# Fitting a nanobody to a PAS domain

The site on this PAS domain-containing protein mixes oily, polar and charged groups across helices, strands and loops. A nanobody covering it must displace water while giving buried polar groups new partners. Every structure and binding outcome here comes from computation rather than experiment.

Target: MQAVRSPALHKLLGAWQEWARADGGLPRRSRFDPFEFPPLLPLMVLAEIIAEPNPVRPYDVLYRYIGSDFSTFFDSARVTRARLSQIGAPFDERWFSISDAVIAAQGPCYFTGSPFGTPYSHVPLEMLALPLARDEGGKDEIGFVLCALARV

Starting nanobody: EVQLLESGGGLVQPGGSLRLSCAASGFTVGSLAMSWVRQAPGKGPEWVSGINLRGGSTYYARSVEGRFTISRDNSKNTLYLQMNSLRAEDTAVYYCAKGYADSNWVMIYPFVHRGQGTLVTVSS

Modelled complex:
């Protein structure tokens, strides 16, 4: 397994792993306190996986938090407080595919890329995507996907 | 059905070059992010390189940057890895892998959809 380059992302991954050990499975949402990760605050998204089917998937996504730099990179003002399915292409395809990957892996996913389709498409980024369970309900059921960015 | 078929591996001396090919079927190579991953004897998989679906932006692990070049030929539905200035530590089975869904992000971890691999041995 290849090491995450960013020290801030590495710290977040380490914390997730500790929480997973403590919870005996997916970490509960309440383990995550964004103020413990100050360098990542503007670069994070917390996405809730909601049981509202759409034509393609048995779920939808509702963003609970979008950091200011994340919002800037991806021109995501339209995604705030809306279902991802209601935002439409091409933004929905990008972010549903991240959620699909995390759901399939049932664990951390790590990516490299850029904010394609935006004025920042030249900025090389790395992204860590982490599943969290709800505080209530099954410990193996993903309720949230936590994403965090770093510049490469 | 998705199939990935790697070829072009072999025995080469340090400093030499090889070109790996990955013939894909069951999907269009240009429609997904694609990667090369390698696994050295007794080690876990290591992501080597990736290419996104649009624009053809390329990404490399630090250990191969400047020496390896990823490319694709959509007309042949084939992904390539040109490997130059090979070193003993490049010895591994090389796999190509497709990403999940139509994402412009190149997945580095976890490694899931791959072919059977092609062995590259770099030895004096």
């Amino acid at each position: 397994m290849q090491a995450v380059r960013s020290p801030a992302l590495h710290k977040l991954l380490g914390a997730w792993q500790e929480w997973a050990r403590a919870d005996g499975g997916l970490p509960r949402r309440s383990r995550f306190d964004p103020f413990e990760f100050p360098p990542l605050l503007p670069l994070m998204v917390l996405a809730e996986i909601i049981a509202e089917p759409n034509p393609v998937r048995p779920y939808d996504v509702l963003y609970r938090y979008i950091g200011s730099d994340f919002s800037t990179f991806f021109d995501s003002a339209r995604v705030t407080r809306a279902r991802l399915s209601q935002i439409g292409a091409p933004f929905d395809e990008r972010w549903f595919s991240i959620s699909d990957a995390v759901i399939a892996a049932q664990g951390p996913c790590y990516f490299t890329g850029s904010p394609f389709g935006t004025p920042y498409s030249h900025v090389p980024l790395e992204m860590l995507a982490l599943p969290l369970a709800r505080d209530e309900g099954g410990k193996d059921e993903i309720g949230f996907v936590l994403c965090a960015l770093a510049r490469v | 059905e998705v199939q990935l078929l790697e070829s072009g591996g072999g025995l080469v001396q340090p400093g030499g070059s090889l070109r790996l090919s990955c013939a894909a079927s069951g999907f269009t190579v240009g429609s997904l992010a694609m990667s090369w991953v390698r696994q050295a004897p007794g080690k876990g998989p290591e992501w080597v390189s990736g290419i996104n679906l649009r624009g053809g932006s390329t990404y490399y692990a630090r250990s191969v940057e400047g020496r390896f070049t990823i490319s694709r030929d959509n007309s042949k539905n084939t992904l390539y890895l040109q490997m130059n200035s090979l070193r003993a530590e490049d010895t591994a089975v090389y796999y190509c892998a497709k990403g999940y869904a139509d994402s412009n992000w190149v997945m580095i971890y976890p490694f899931v959809h791959r072919g059977q691999g092609t062995l590259v041995t770099v030895s004096s």

Numbering runs sequentially along each chain, not by an antibody scheme. Each round changes the reference, the best nanobody so far.

## 1. Y59T

Q: The binder's Tyr59, in CDR2, rests against target Thr112 and Gly113. Is the Y59T variant predicted to bind worse than the reference?

A: No, it is about equivalent, and the reference stays. Threonine meets target Pro124 instead, while CDR3 gains some contacts and loses others, perhaps balancing out.

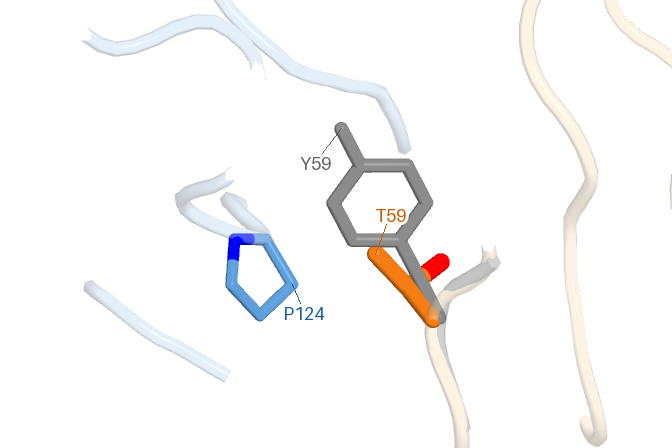
Y59T near target Pro124, with the old binder overlaid on the new pose; close-ups show old side chains gray, new ones orange and target residues blue. Only one of the repeated predictions is pictured each time, with dashes for its possible hydrogen bonds; the text goes by what most predictions agree on, which may be fewer bonds.

## 2. D102S

Q: In CDR3, Asp102 only grazes target Glu93 and Ser97. Would D102S disrupt binding?

A: Yes, predicted binding is severely disrupted, and the variant cannot be placed reliably. Aspartate's sparse contacts do not explain this loss.

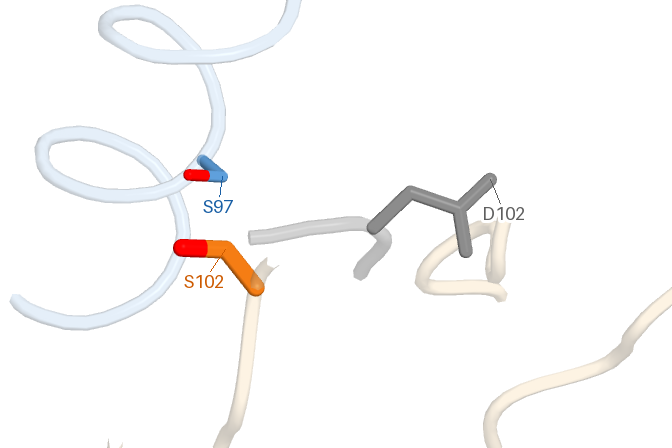
D102S beside target Ser97.

## 3. I108W

Q: CDR3's Ile108 hydrogen-bonds backbone to backbone with target Tyr110 and lies against Tyr110, Phe111 and Thr112. Would you expect I108W to help engagement?

A: No, it should hinder engagement greatly. No dependable pose emerges; tryptophan's bulk may prevent the backbones from pairing.

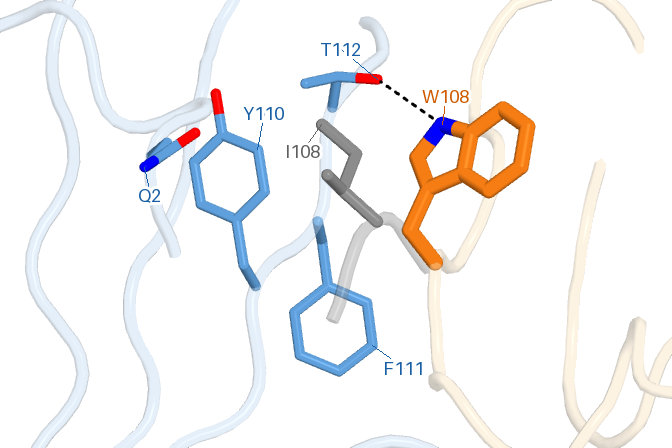
I108W with target Gln2, Tyr110, Phe111 and Thr112.

## 4. A101Y

Q: The binder's Ala101, in CDR3, lightly brushes target Ser97. Is the A101Y variant a worse binder than the reference?

A: Yes, it is predicted to be far worse. Its placement is uncertain, but an aromatic ring may not fit where a methyl group sits.

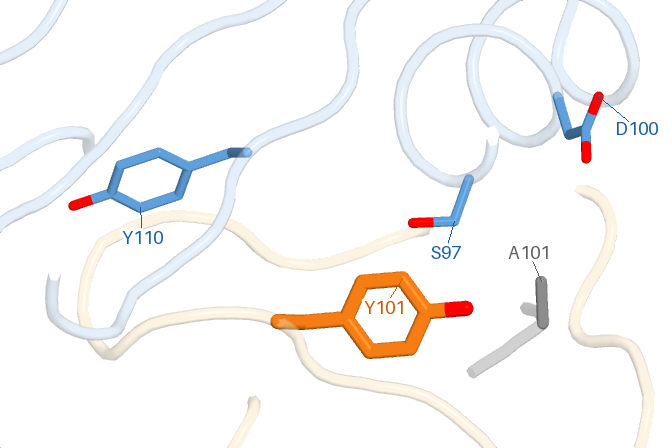
A101Y overlaid on the earlier pose, near target Ser97, Asp100 and Tyr110.

## 5. W105V

Q: CDR3's Trp105 nestles among target residues including Phe74, Trp95, Ile98, Phe111, Leu125, Met127 and Leu149. Would W105V disrupt binding?

A: Yes, modelled binding suffers greatly, with no trustworthy pose. Valine is also hydrophobic, but probably too small to fill this pocket.

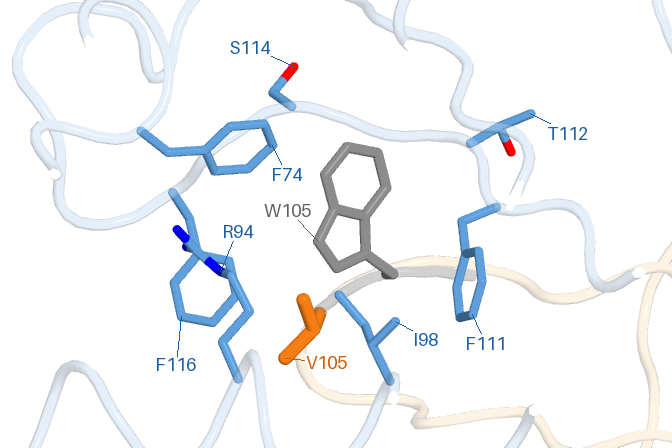
W105V amid target residues including Phe74, Ile98 and Phe111.

## 6. A101I

Q: The binder's Ala101 just reaches target Ser97. Would you expect A101I to help engagement?

A: No, it should hinder engagement, and the complex's arrangement is uncertain. Branched isoleucine may crowd the loop, though the penalty is smaller than with tyrosine.

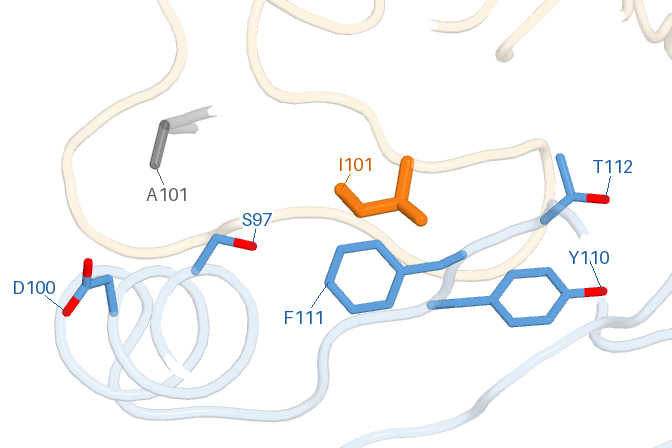
A101I overlaid on the earlier pose, with target residues including Ser97, Asp100 and Phe111.

## 7. N104F

Q: CDR3's Asn104 leans on target Phe116. Is the N104F variant worse at binding than the reference?

A: No, it is predicted to be about equivalent and is not kept. Phenylalanine touches target Phe74, Arg94, Pro115 and Phe116, so broader contact alone need not bring a gain.

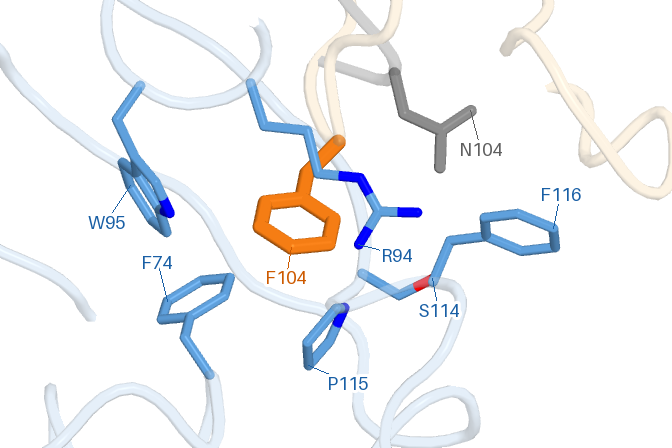
N104F among target residues including Phe74, Arg94, Pro115 and Phe116.

## 8. N104E

Q: The binder's Asn104, beside target Phe116, is uncharged. Would the acidic change N104E disrupt binding?

A: No, it enhances predicted binding and becomes the reference. Glutamate keeps the Phe116 contact and forms a salt bridge with target Arg94. That charge pairing, which neither asparagine nor phenylalanine offers, probably explains the gain.

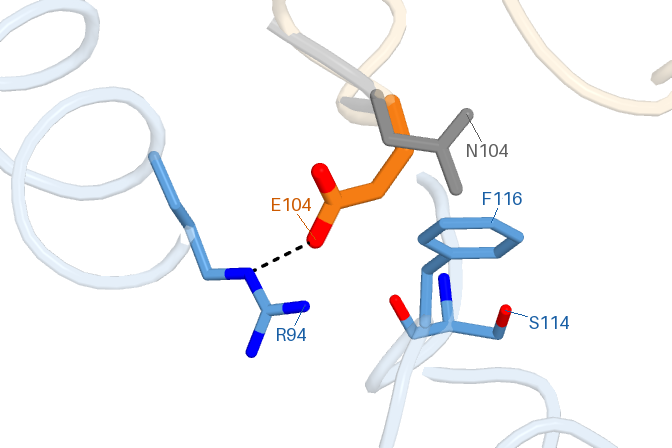
N104E with target Arg94, Ser114 and Phe116.

## 9. S103A

Q: CDR3's Ser103 hydrogen-bonds to target Ser97. Would you expect S103A to help engagement?

A: No, computed engagement seems unaffected, and serine stays. Alanine makes no lasting target contact, while binder Trp105 trades target Ile98 for Ser114. The lost hydrogen bond may be worth little more than one to water.

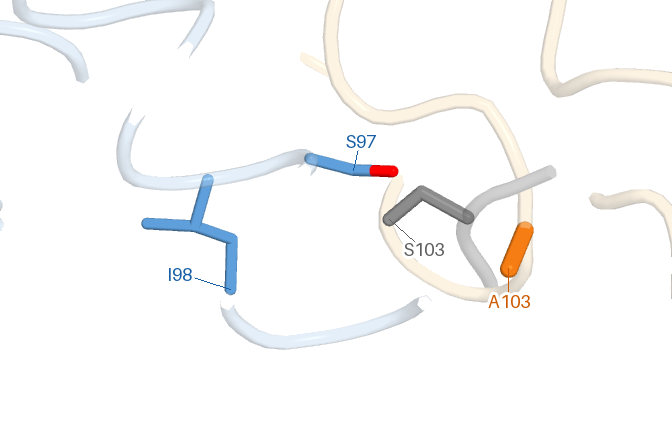
S103A near target Ser97 and Ile98.

## 10. A101L

Q: The binder's Ala101 makes only glancing contact with target Ser97. Does the A101L variant bind worse than the reference?

A: Yes, far worse in the prediction, and without a reliable pose. Alongside tyrosine and isoleucine, leucine suggests that this position has little spare room.

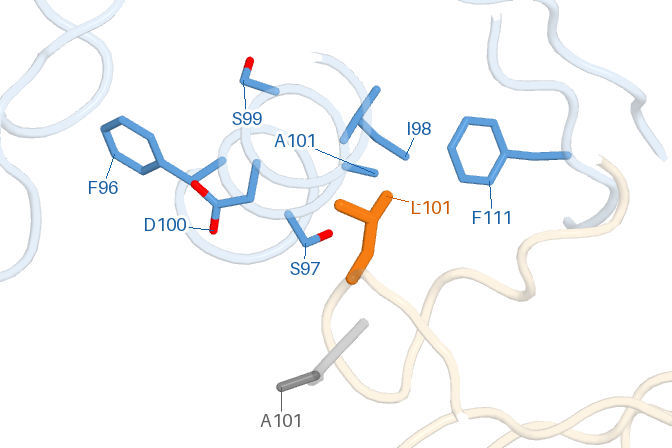
A101L overlaid on the earlier pose, near target Phe96 through Ala101 and Phe111.

## 11. Y100L

Q: CDR3's Tyr100 lies against the target's Asp100, Ala101 and Ala104. Would Y100L disrupt binding?

A: No, predicted binding improves, and the change joins N104E in the reference. Leucine contacts target Phe111, whose nonpolar ring plausibly suits a compact, oily partner.

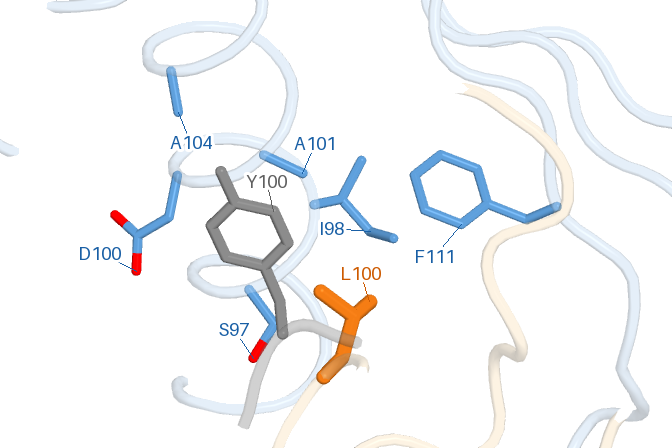
Y100L with target residues including Asp100, Ala101, Ala104 and Phe111.

## 12. I108L

Q: The binder's Ile108 runs along target Tyr110 through Thr112, pairing with the Tyr110 backbone. Would you expect I108L to help engagement?

A: No, it should hinder engagement severely, and no convincing pose results. Leucine matches isoleucine in size, so shape probably matters: isoleucine branches beside the backbone, favoring an extended strand, whereas leucine and tryptophan lack that branch.

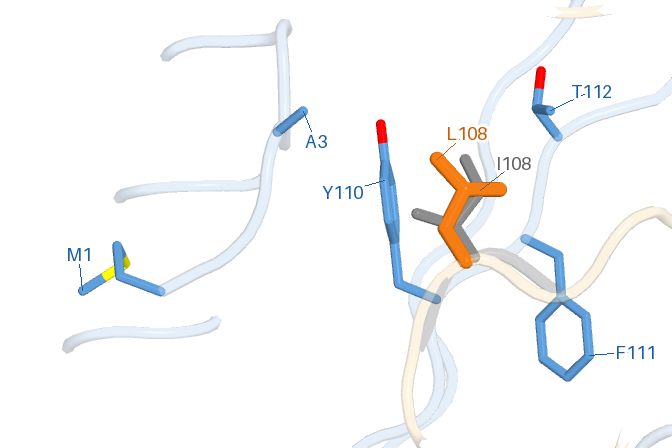
I108L with target Met1, Ala3 and Tyr110 through Thr112.

## 13. G55E

Q: CDR2's Gly55 scarcely meets target Phe116. Is the G55E variant worse at binding than the reference?

A: No, it is predicted to be better and becomes the reference. Glutamate hydrogen-bonds to target Ser121 and the Gly117 backbone, probably securing CDR2 against that loop.

Shifts elsewhere may contribute. Binder Leu32 reaches target Phe116, and binder Trp47 hydrogen-bonds to target Arg5 and Thr112. Binder Arg62 no longer sits near the like-charged Arg5, though binder Tyr59 and Tyr60 lose contacts with Thr112 and Arg5, respectively.

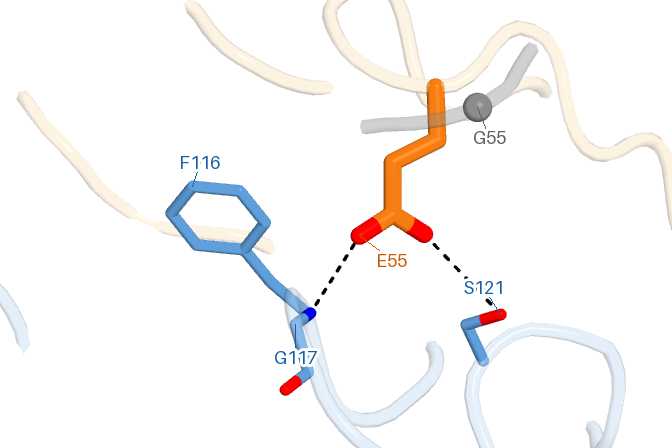
G55E near target Phe116, Gly117 and Ser121, with the old binder overlaid on the new pose.

## 14. R54I

Q: CDR2's Arg54 rests on target Phe116. Would R54I disrupt binding?

A: No, modelled binding looks undisturbed, and the reference keeps arginine. Isoleucine finds no consistent target partner, suggesting that arginine's contact contributes little.

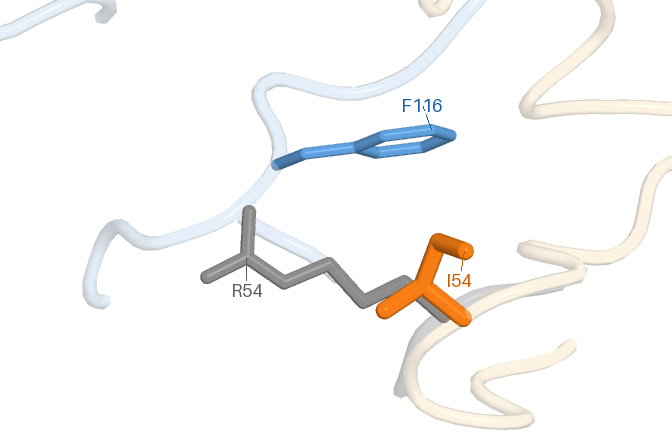
R54I beside target Phe116.

## 15. L100N

Q: The binder's Leu100 now sits against target Ser97, Ile98 and Phe111. Would you expect L100N to help engagement?

A: No, it should hinder engagement, so leucine stays. Asparagine touches target Ala101 and Ala104, hydrogen-bonding to the former's backbone. CDR2 gains contacts with target Phe116, while binder Ala101 loses its hydrogen bond to target Ser97 and binder Asp102 leaves target Glu93. The new contacts probably cannot replace leucine's hydrophobic packing.

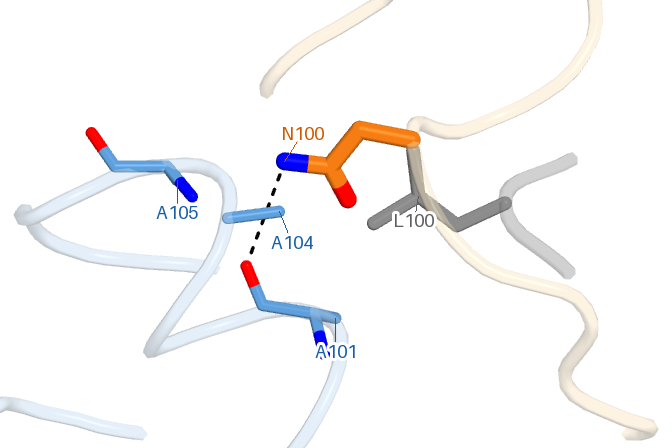
L100N near target Ala101, Ala104 and Ala105, with the old binder overlaid on the new pose.

## What this target wants

The best design carries G55E, Y100L and N104E. It is predicted to bind far better than the start, with a confidently modelled interface.

Final nanobody: EVQLLESGGGLVQPGGSLRLSCAASGFTVGSLAMSWVRQAPGKGPEWVSGINLREGSTYYARSVEGRFTISRDNSKNTLYLQMNSLRAEDTAVYYCAKGLADSEWVMIYPFVHRGQGTLVTVSS

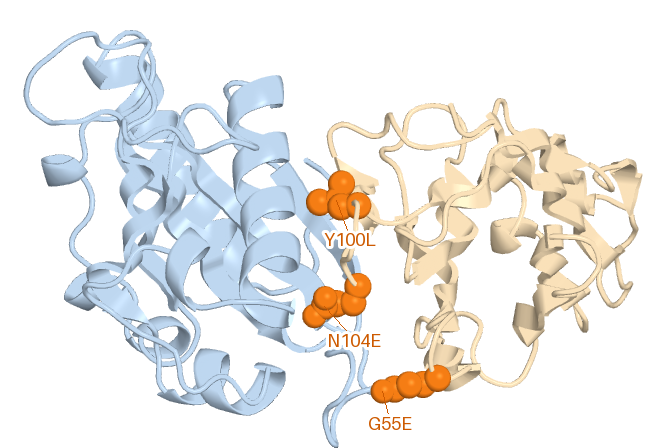
The final complex, with the target pale blue, the binder pale orange and the G55E, Y100L and N104E side chains as orange spheres.

The predictions favor an interface built around CDR3. Binder Trp105 fills a hydrophobic pocket, while Val106, Ile108 and Tyr109 pair their backbones with the target strand at Tyr110 and Thr112. Around that core, they favor an aliphatic leucine at binder position 100 against target Phe111, an acid at 104 facing target Arg94, and a hydrogen-bonding glutamate at 55 reaching target Gly117 and Ser121.

They argue against shrinking binder Trp105, enlarging Ala101, replacing Asp102 with serine, putting asparagine at 100, or exchanging Ile108 for tryptophan or even leucine. The changes tried at binder positions 54, 59 and 103 matter little, but Ala101 and Asp102 show that light contact does not make a position free to vary.